The starting design is a nanobody modelled against a DUF1795 domain-containing protein from a Planctomycetales bacterium.

Target sequence: MPAQYEKQELRFQYPDNWTLADEQWDEWPHVVSVQSPSGAFWTVHSYPPGSDPQALTQEVLQTLRQEYGDVDSDVVVEDLLGNQAVGYGMDFYCLDFVVSAQTLAVTIGNATLLFVYQAEMREFGDLLPVFRAMMFSVAQSLP

Starting nanobody: EVQLVESGGGLVQAGGSLRLSCVASGIPVMFAYIAWYRQPPGNERDWVATIHLFVTKYADSVKGRFTVSRDNAKNTLYLQMNSLEPEDTATYYCWDRFRRIWGQGTLVTVSS

The two are predicted to dock like this:
């Protein structure tokens, strides 16, 4: 059965066997993250009004390239209940395995959201529907 | 299982620098949610800095002087401490938020 998170502008459902952590909310961005038992990771960042979604996803890609060197990337688009989220799919090496990740950003109403999620490449395809369900859950809860 | 081991503490004069390490085992640090805390003598543990993916946050008292970073090849987080002050004297800990695990701590003493 899904667990529910709700704090200020962020409300979503997530698997009840995943572990949730949230950031301190006295600074931007407001960050909530969940981790699967296998170590897969999904996070949502909420930014102040007026933030540029494209700049946020570009910053994620640049940061990963700085930390991991060669990052294969391509453009990814998702429709979140009529709101177009745009960003990147990314593949890179971490220790002995390949990580697949995606980052997407979108403005819905007055919320600018940045999503980042990842798993080991062999697991990513199986978890992608779960990652997407959590993103849709955030989008459903916004005006 | 998951363990965190801090090192790099020691005695340093005011104005000096130290780099602390937090070596993780049992989980890649990229996928960990780790923060640095410190406990001054006779006081509670205070938050110092957090690194999570590409987001870093710092306590006001250390902004501009301390920097967190990761070395994924060594599965290690670092806390680079510059312009140290006697008030930075504390035992420094790393903390895994998801697993609620502390390291054993490393003592930093800043002399005037």
């Amino acid at each position: 059965m899904p667990a529910q998170y709700e704090k200020q502008e962020l409300r979503f459902q997530y698997p009840d066997n995943w572990t949730l952590a949230d950031e301190q909310w006295d600074e931007w961005p407001h960050v909530v993250s969940v981790q699967s038992p296998s170590g897969a990771f999904w996070t949502v960042h909420s930014y102040p009004p007026g933030s540029d979604p494209q700049a946020l996803t570009q910053e994620v890609l640049q940061t990963l390239r700085q930390e991991y060197g060669d990052v294969d990337s391509d453009v990814v688009v998702e429709d979140l209940l009529g709101n177009q989220a745009v960003g990147y799919g990314m593949d890179f090496y971490c220790l002995d395995f390949v990580v697949s990740a995606q980052t997407l950003a979108v403005t819905i109403g007055n919320a600018t959201l940045l999503f980042v999620y990842q798993a080991e490449m062999r697991e990513f395809g199986d978890l992608l529907p779960v990652f997407r369900a959590m993103m849709f859950s955030v989008a459903q809860s916004l005006p | 299982e998951v363990q965190l081991v801090e090192s790099g503490g020691g005695l340093v004069q005011a104005g000096g620098s130290l780099r602390l390490s937090c070596v993780a085992s049992g989980i890649p640090v990229m996928f960990a949610y780790i923060a640095w805390y410190r406990q001054p003598p006779g006081n509670e543990r205070d938050w110092v800095a957090t690194i999570h993916l590409f987001v870093t946050k710092y306590a006001d008292s250390v902004k501009g002087r301390f920097t967190v970073s990761r070395d994924n090849a060594k599965n290690t987080l670092y806390l680079q401490m510059n312009s140290l002050e006697p008030e930075d004297t504390a035992t420094y800990y790393c903390w895994d938020r998801f697993r609620r695990i502390w390291g054993q701590g490393t003592l930093v003493t800043v002399s005037s």

Every structure and outcome here is a computed prediction, with nothing measured experimentally. Residues are numbered sequentially along each chain, not by an antibody scheme.

The nanobody's CDR loops lie across the target's strands and a neighbouring helix. Binder Y33, H52, L53 and F98 meet the strands, M30 and F54 reach the helix, and framework K63 and R70 form salt bridges with target E27 and E67. Each variant is compared with its parent, the best design so far.

## Variant 1: F98Y

In CDR3, F98 rests on target strand residues T19, A21, S33, Q35 and F41. Tyrosine is predicted to be tolerated, with no gain, so the parent stays. It keeps target T19, A21 and Q35, suggesting that the ring still does much of its job.

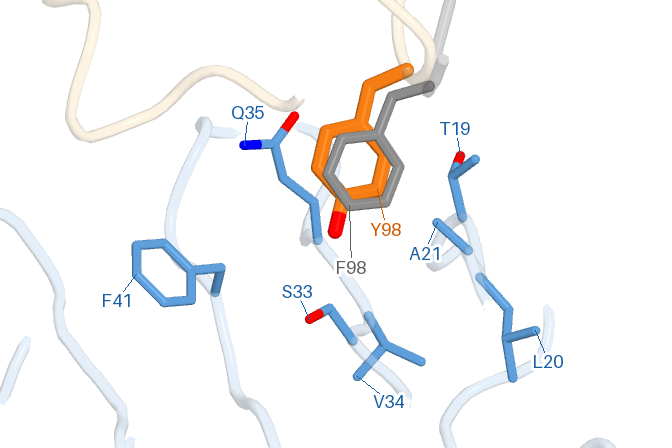
F98Y beside target T19, A21 and Q35, with the old side chain gray, the new one orange and target residues blue. Dashes in these pictures mark polar contacts in a single prediction; the discussion ignores those that don't recur across predictions.

## Variant 2: F54N

F54 in CDR2 touches target helix residues V60 and T63, plus strand residue L114. The predicted effect is neutral, and the substitution is not kept. Asparagine lies against target E59 and T63, so an aromatic ring seems dispensable here.

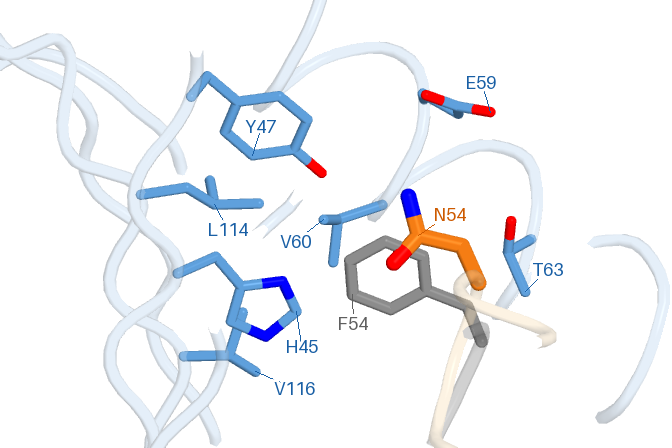
F54N near target E59, V60, T63 and L114.

## Variant 3: F98R

Arginine replaces the CDR3 ring that covers target A21, F41 and their neighbours. This is predicted to be severely damaging, and F98 stays. No reliable pose emerges, but a flexible, charged side chain probably suits this uncharged patch poorly.

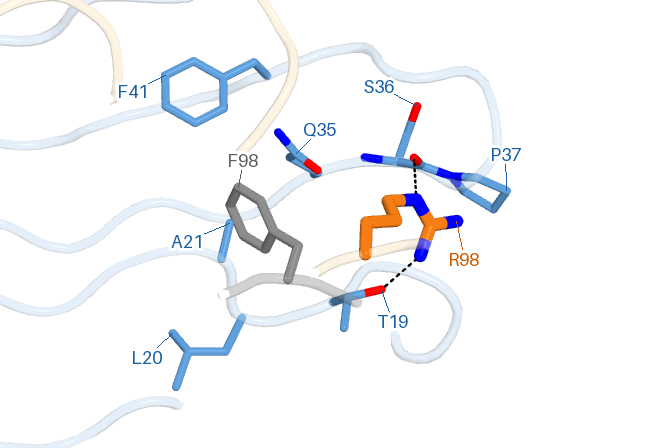
F98R with target T19, A21, Q35 and F41.

## Variant 4: F54Y

This substitution adds a hydroxyl to the ring touching target V60, T63 and L114. It is predicted to be tolerated, leaving the parent unchanged. Tyrosine trades target L114 for E59, apparently an even exchange.

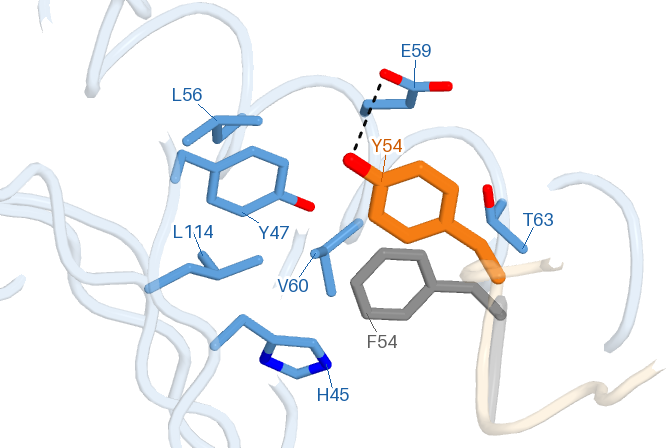
F54Y beside target E59, V60 and T63.

## Variant 5: L53T

L53 in CDR2 makes nonpolar contact with target strand residues F41 and V116. Threonine is predicted to make little difference and is not adopted. It keeps target F41 and hydrogen-bonds to target H45, which may offset the lost packing.

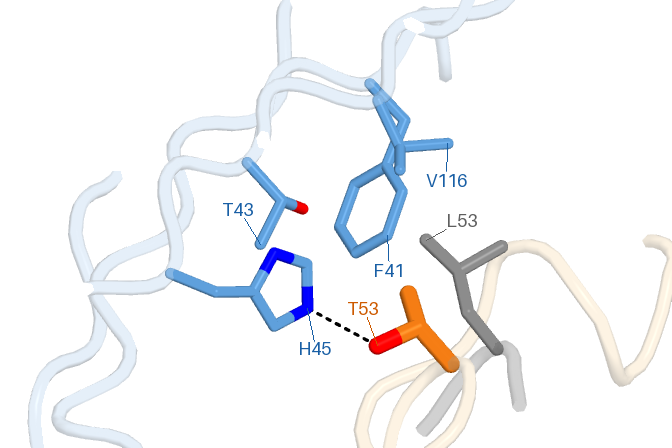
L53T among target F41, T43, H45 and V116.

## Variant 6: F31Q

In CDR1, F31 sits against target V99 and Q118. The prediction is that glutamine is tolerated without benefit, so F31 remains. Q31 touches target F41 and bonds through its own backbone to target Q35, perhaps compensating for the missing ring.

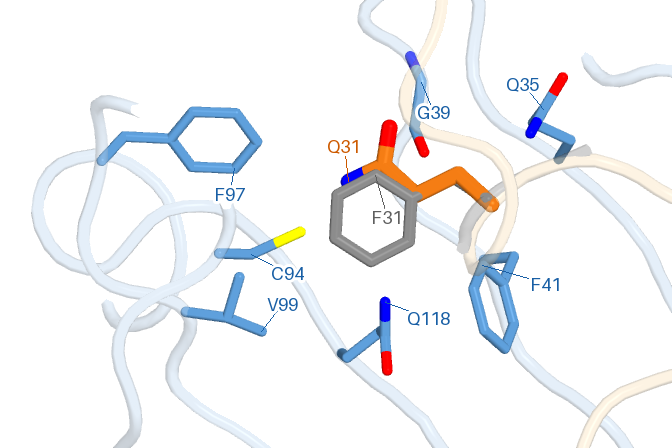
F31Q with target Q35, F41, V99 and Q118.

## Variant 7: R97A

R97 in CDR3 touches target A21 and engages target D22 through a salt bridge and a hydrogen bond to its backbone. Trimming it to alanine is predicted to be advantageous, and this variant becomes the parent.

A97 only grazes target A21 and E23, while binder Y33 moves its hydrogen bond from the side chain of target E23 to the backbone. These contacts do not readily explain the gain. The cost of ordering and desolvating arginine may have outweighed its salt bridge.

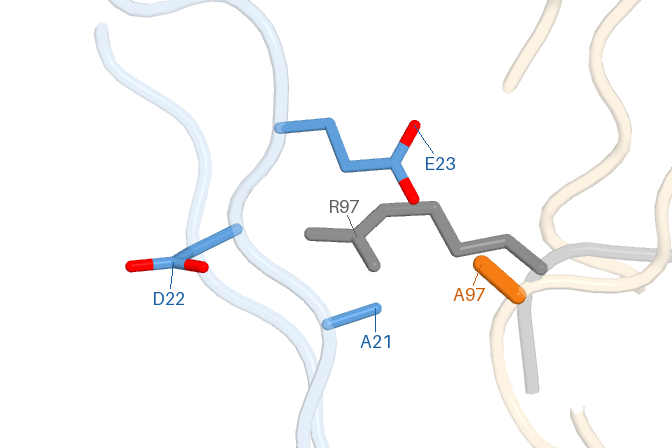
R97A beside target A21, D22 and E23.

## Variant 8: Y33W

Y33 in CDR1 contacts target A21 and bonds to the backbone of target E23. Tryptophan is predicted to be advantageous and is carried forward. It spreads over target A21, D22, E23, V31 and S33, and this broader coverage probably more than repays the lost hydrogen bond.

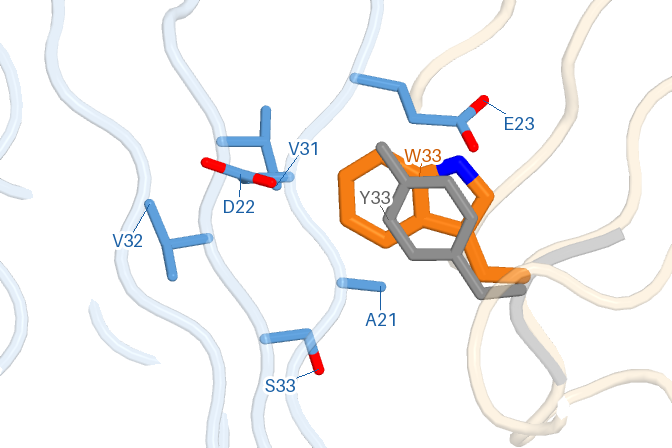
Y33W against target A21, D22, E23, V31 and S33.

## Variant 9: F98N

In this parent, F98 spans two target strands, from T19 to A21 and from S33 to Q35. Asparagine is predicted to be damaging and is dropped. It hydrogen-bonds with target T19 and touches target Q35 and F41, but these interactions seem a poor replacement for a broad ring.

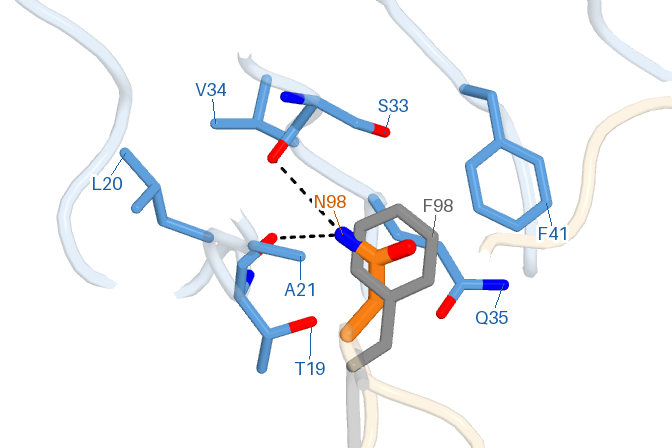
F98N near target T19, A21, Q35 and F41.

## Variant 10: W33K

Lysine replaces the tryptophan covering target A21 to E23, V31 and S33. The predicted effect is damaging, so W33 stays. Lysine makes only glancing contact, even with the acidic target residues D22 and E23. Coverage appears to matter more here than opposite charge.

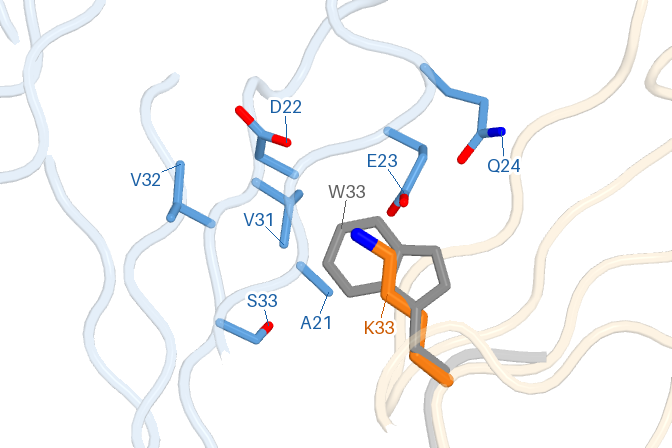
W33K beside target A21, D22, E23 and V31.

## Variant 11: K57V+F98K

K57 in CDR2 hydrogen-bonds to the target's loop backbone at Q24, E27 and P29, while binder F98 covers the strands. Together, the substitutions are predicted to be severely damaging, and neither is kept. There is no dependable pose to inspect. F98K resembles F98R chemically, but losing the loop bonds could also contribute, and the effects cannot be separated.

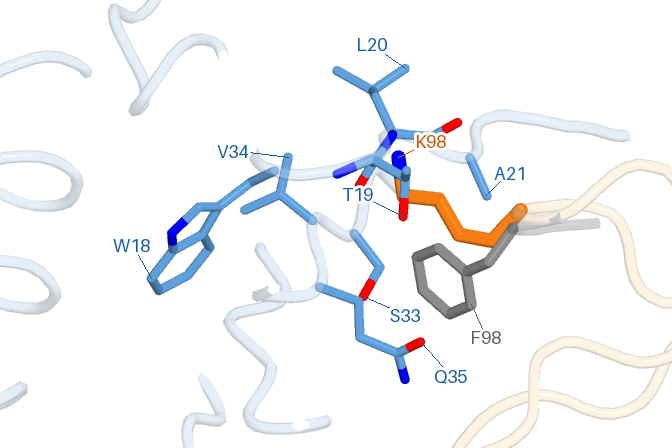
F98K, with the variant laid onto the earlier design's pose, near target T19, A21, S33 and Q35.

## Variant 12: H52F

H52 in CDR2 hydrogen-bonds to target strand residue T43. Phenylalanine is predicted to be damaging, and the parent stands. The new ring touches target V31, S33, F41 and T43 but cannot hydrogen-bond. The smaller, polar histidine may better suit the serine and threonine hydroxyls.

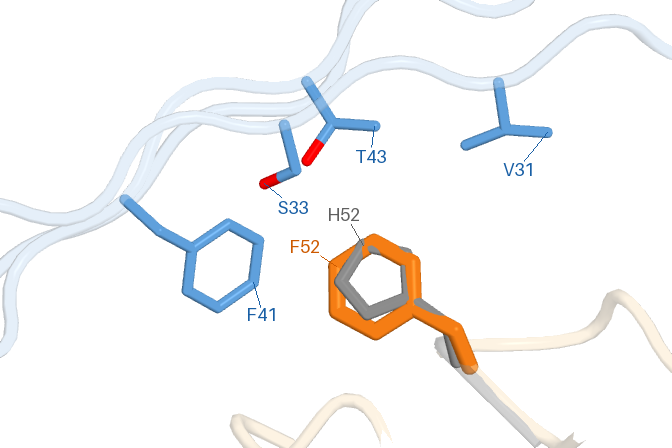
H52F among target V31, S33, F41 and T43.

## Variant 13: F54I

F54 now contacts target H45, E59, V60, T63 and L114. Isoleucine is predicted to be advantageous and joins the parent.

It keeps just the helix contacts, target E59, V60 and T63. Nearby, binder V55 reaches target V31, and binder H52 switches from bonding with target T43 to packing against it. Since asparagine and tyrosine are neutral in the starting design, the benefit may come from being both compact and nonpolar.

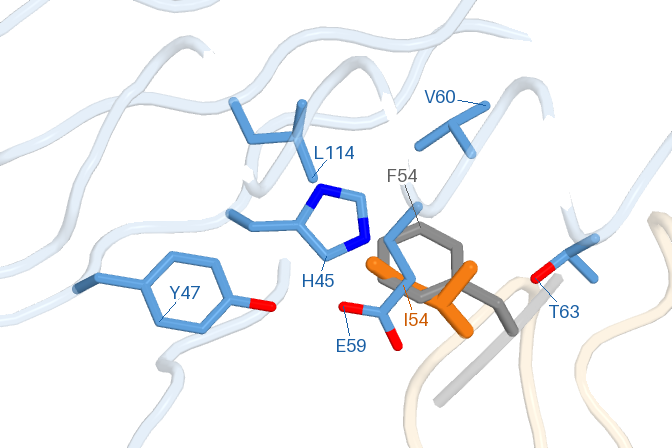
F54I against target E59, V60 and T63.

## Variant 14: R99N

R99 in CDR3 hydrogen-bonds to target Q35. Asparagine is predicted to be tolerated but is not retained. It has no persistent target contact, suggesting that the original bond contributes little.

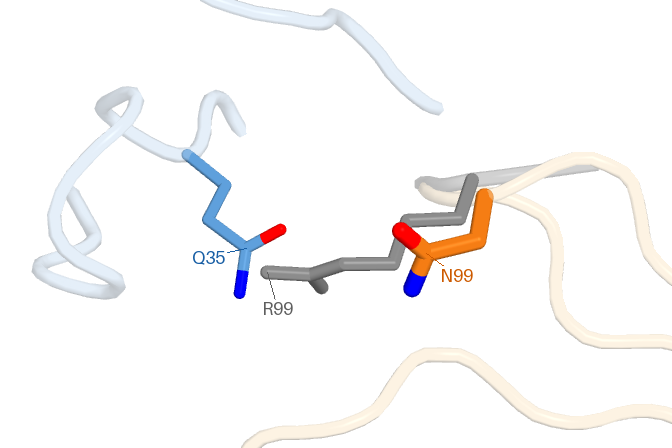
R99N near target Q35.

## Variant 15: I27V+A32G

In CDR1, I27 brushes target Q35, and A32 has no consistent target contact. Shortening both is predicted to be advantageous, making this variant the parent.

Each new residue only skims target F41. However, binder P28 moves from target C94 to F41, and binder F98 gains target L20 and F41, although binder L53 and V55 lose some packing. The smaller residues may let the loops settle differently, but neither can be credited alone.

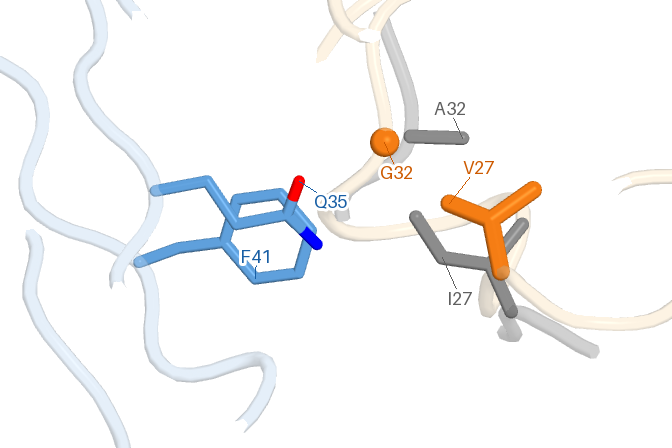
I27V+A32G with target Q35 and F41.

## Variant 16: M30F

M30 in CDR1 lies against target helix residues L64 and Y68. A damaging effect is predicted, so methionine stays. Phenylalanine adds target T63 and E67, but binder R70 loses its packing with that glutamate, and binder P28 and F98 lose target F41 and L20, respectively. The rigid ring probably disturbs a fit that flexible methionine allows.

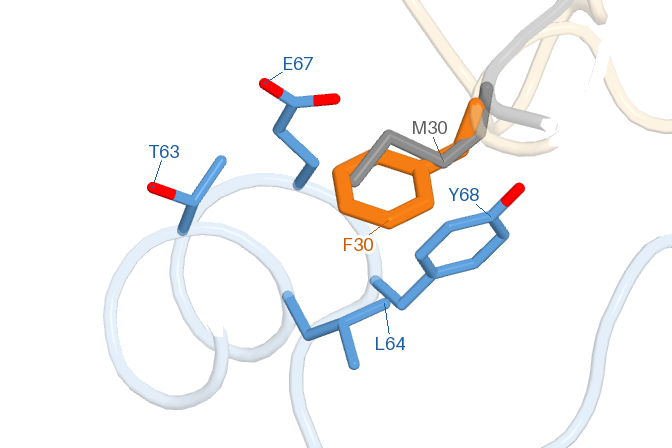
M30F beside target T63, L64, E67 and Y68.

## The resulting design

The best design carries I27V+A32G+Y33W+F54I+R97A. It is predicted to be a large improvement on the start, with a confidently modelled interface.

Final nanobody: EVQLVESGGGLVQAGGSLRLSCVASGVPVMFGWIAWYRQPPGNERDWVATIHLIVTKYADSVKGRFTVSRDNAKNTLYLQMNSLEPEDTATYYCWDAFRRIWGQGTLVTVSS

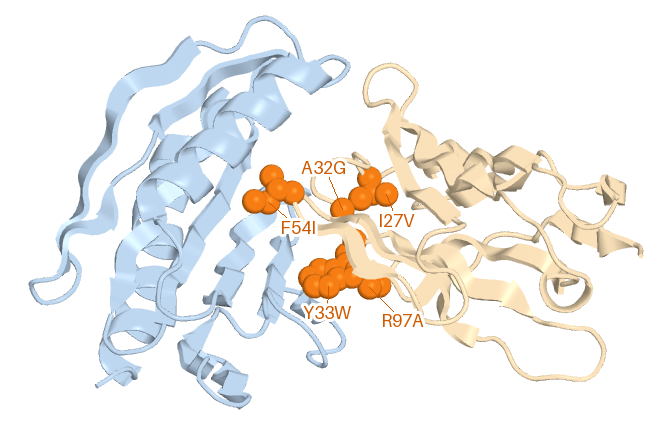
The whole final complex, with the target pale blue, the binder pale orange and the side chains that differ from the start as orange spheres.

Against this target, the predictions favor broad aromatic side chains on the strands: tryptophan at binder position 33 and phenylalanine at 98, where tyrosine is also tolerated. Along the helix, they favor compact isoleucine at 54 and flexible methionine at 30. They also prefer histidine at 52, alanine at 97, and valine at 27 paired with glycine at 32. Binder K57, K63 and R70 supply polar contacts, though none is tested alone, while positions 31, 53 and 99 accept the polar replacements tried.

The predictions argue against phenylalanine at 30 or 52, and against exchanging the strand-covering rings for lysine at 33, asparagine at 98 or, above all, a positive charge at 98.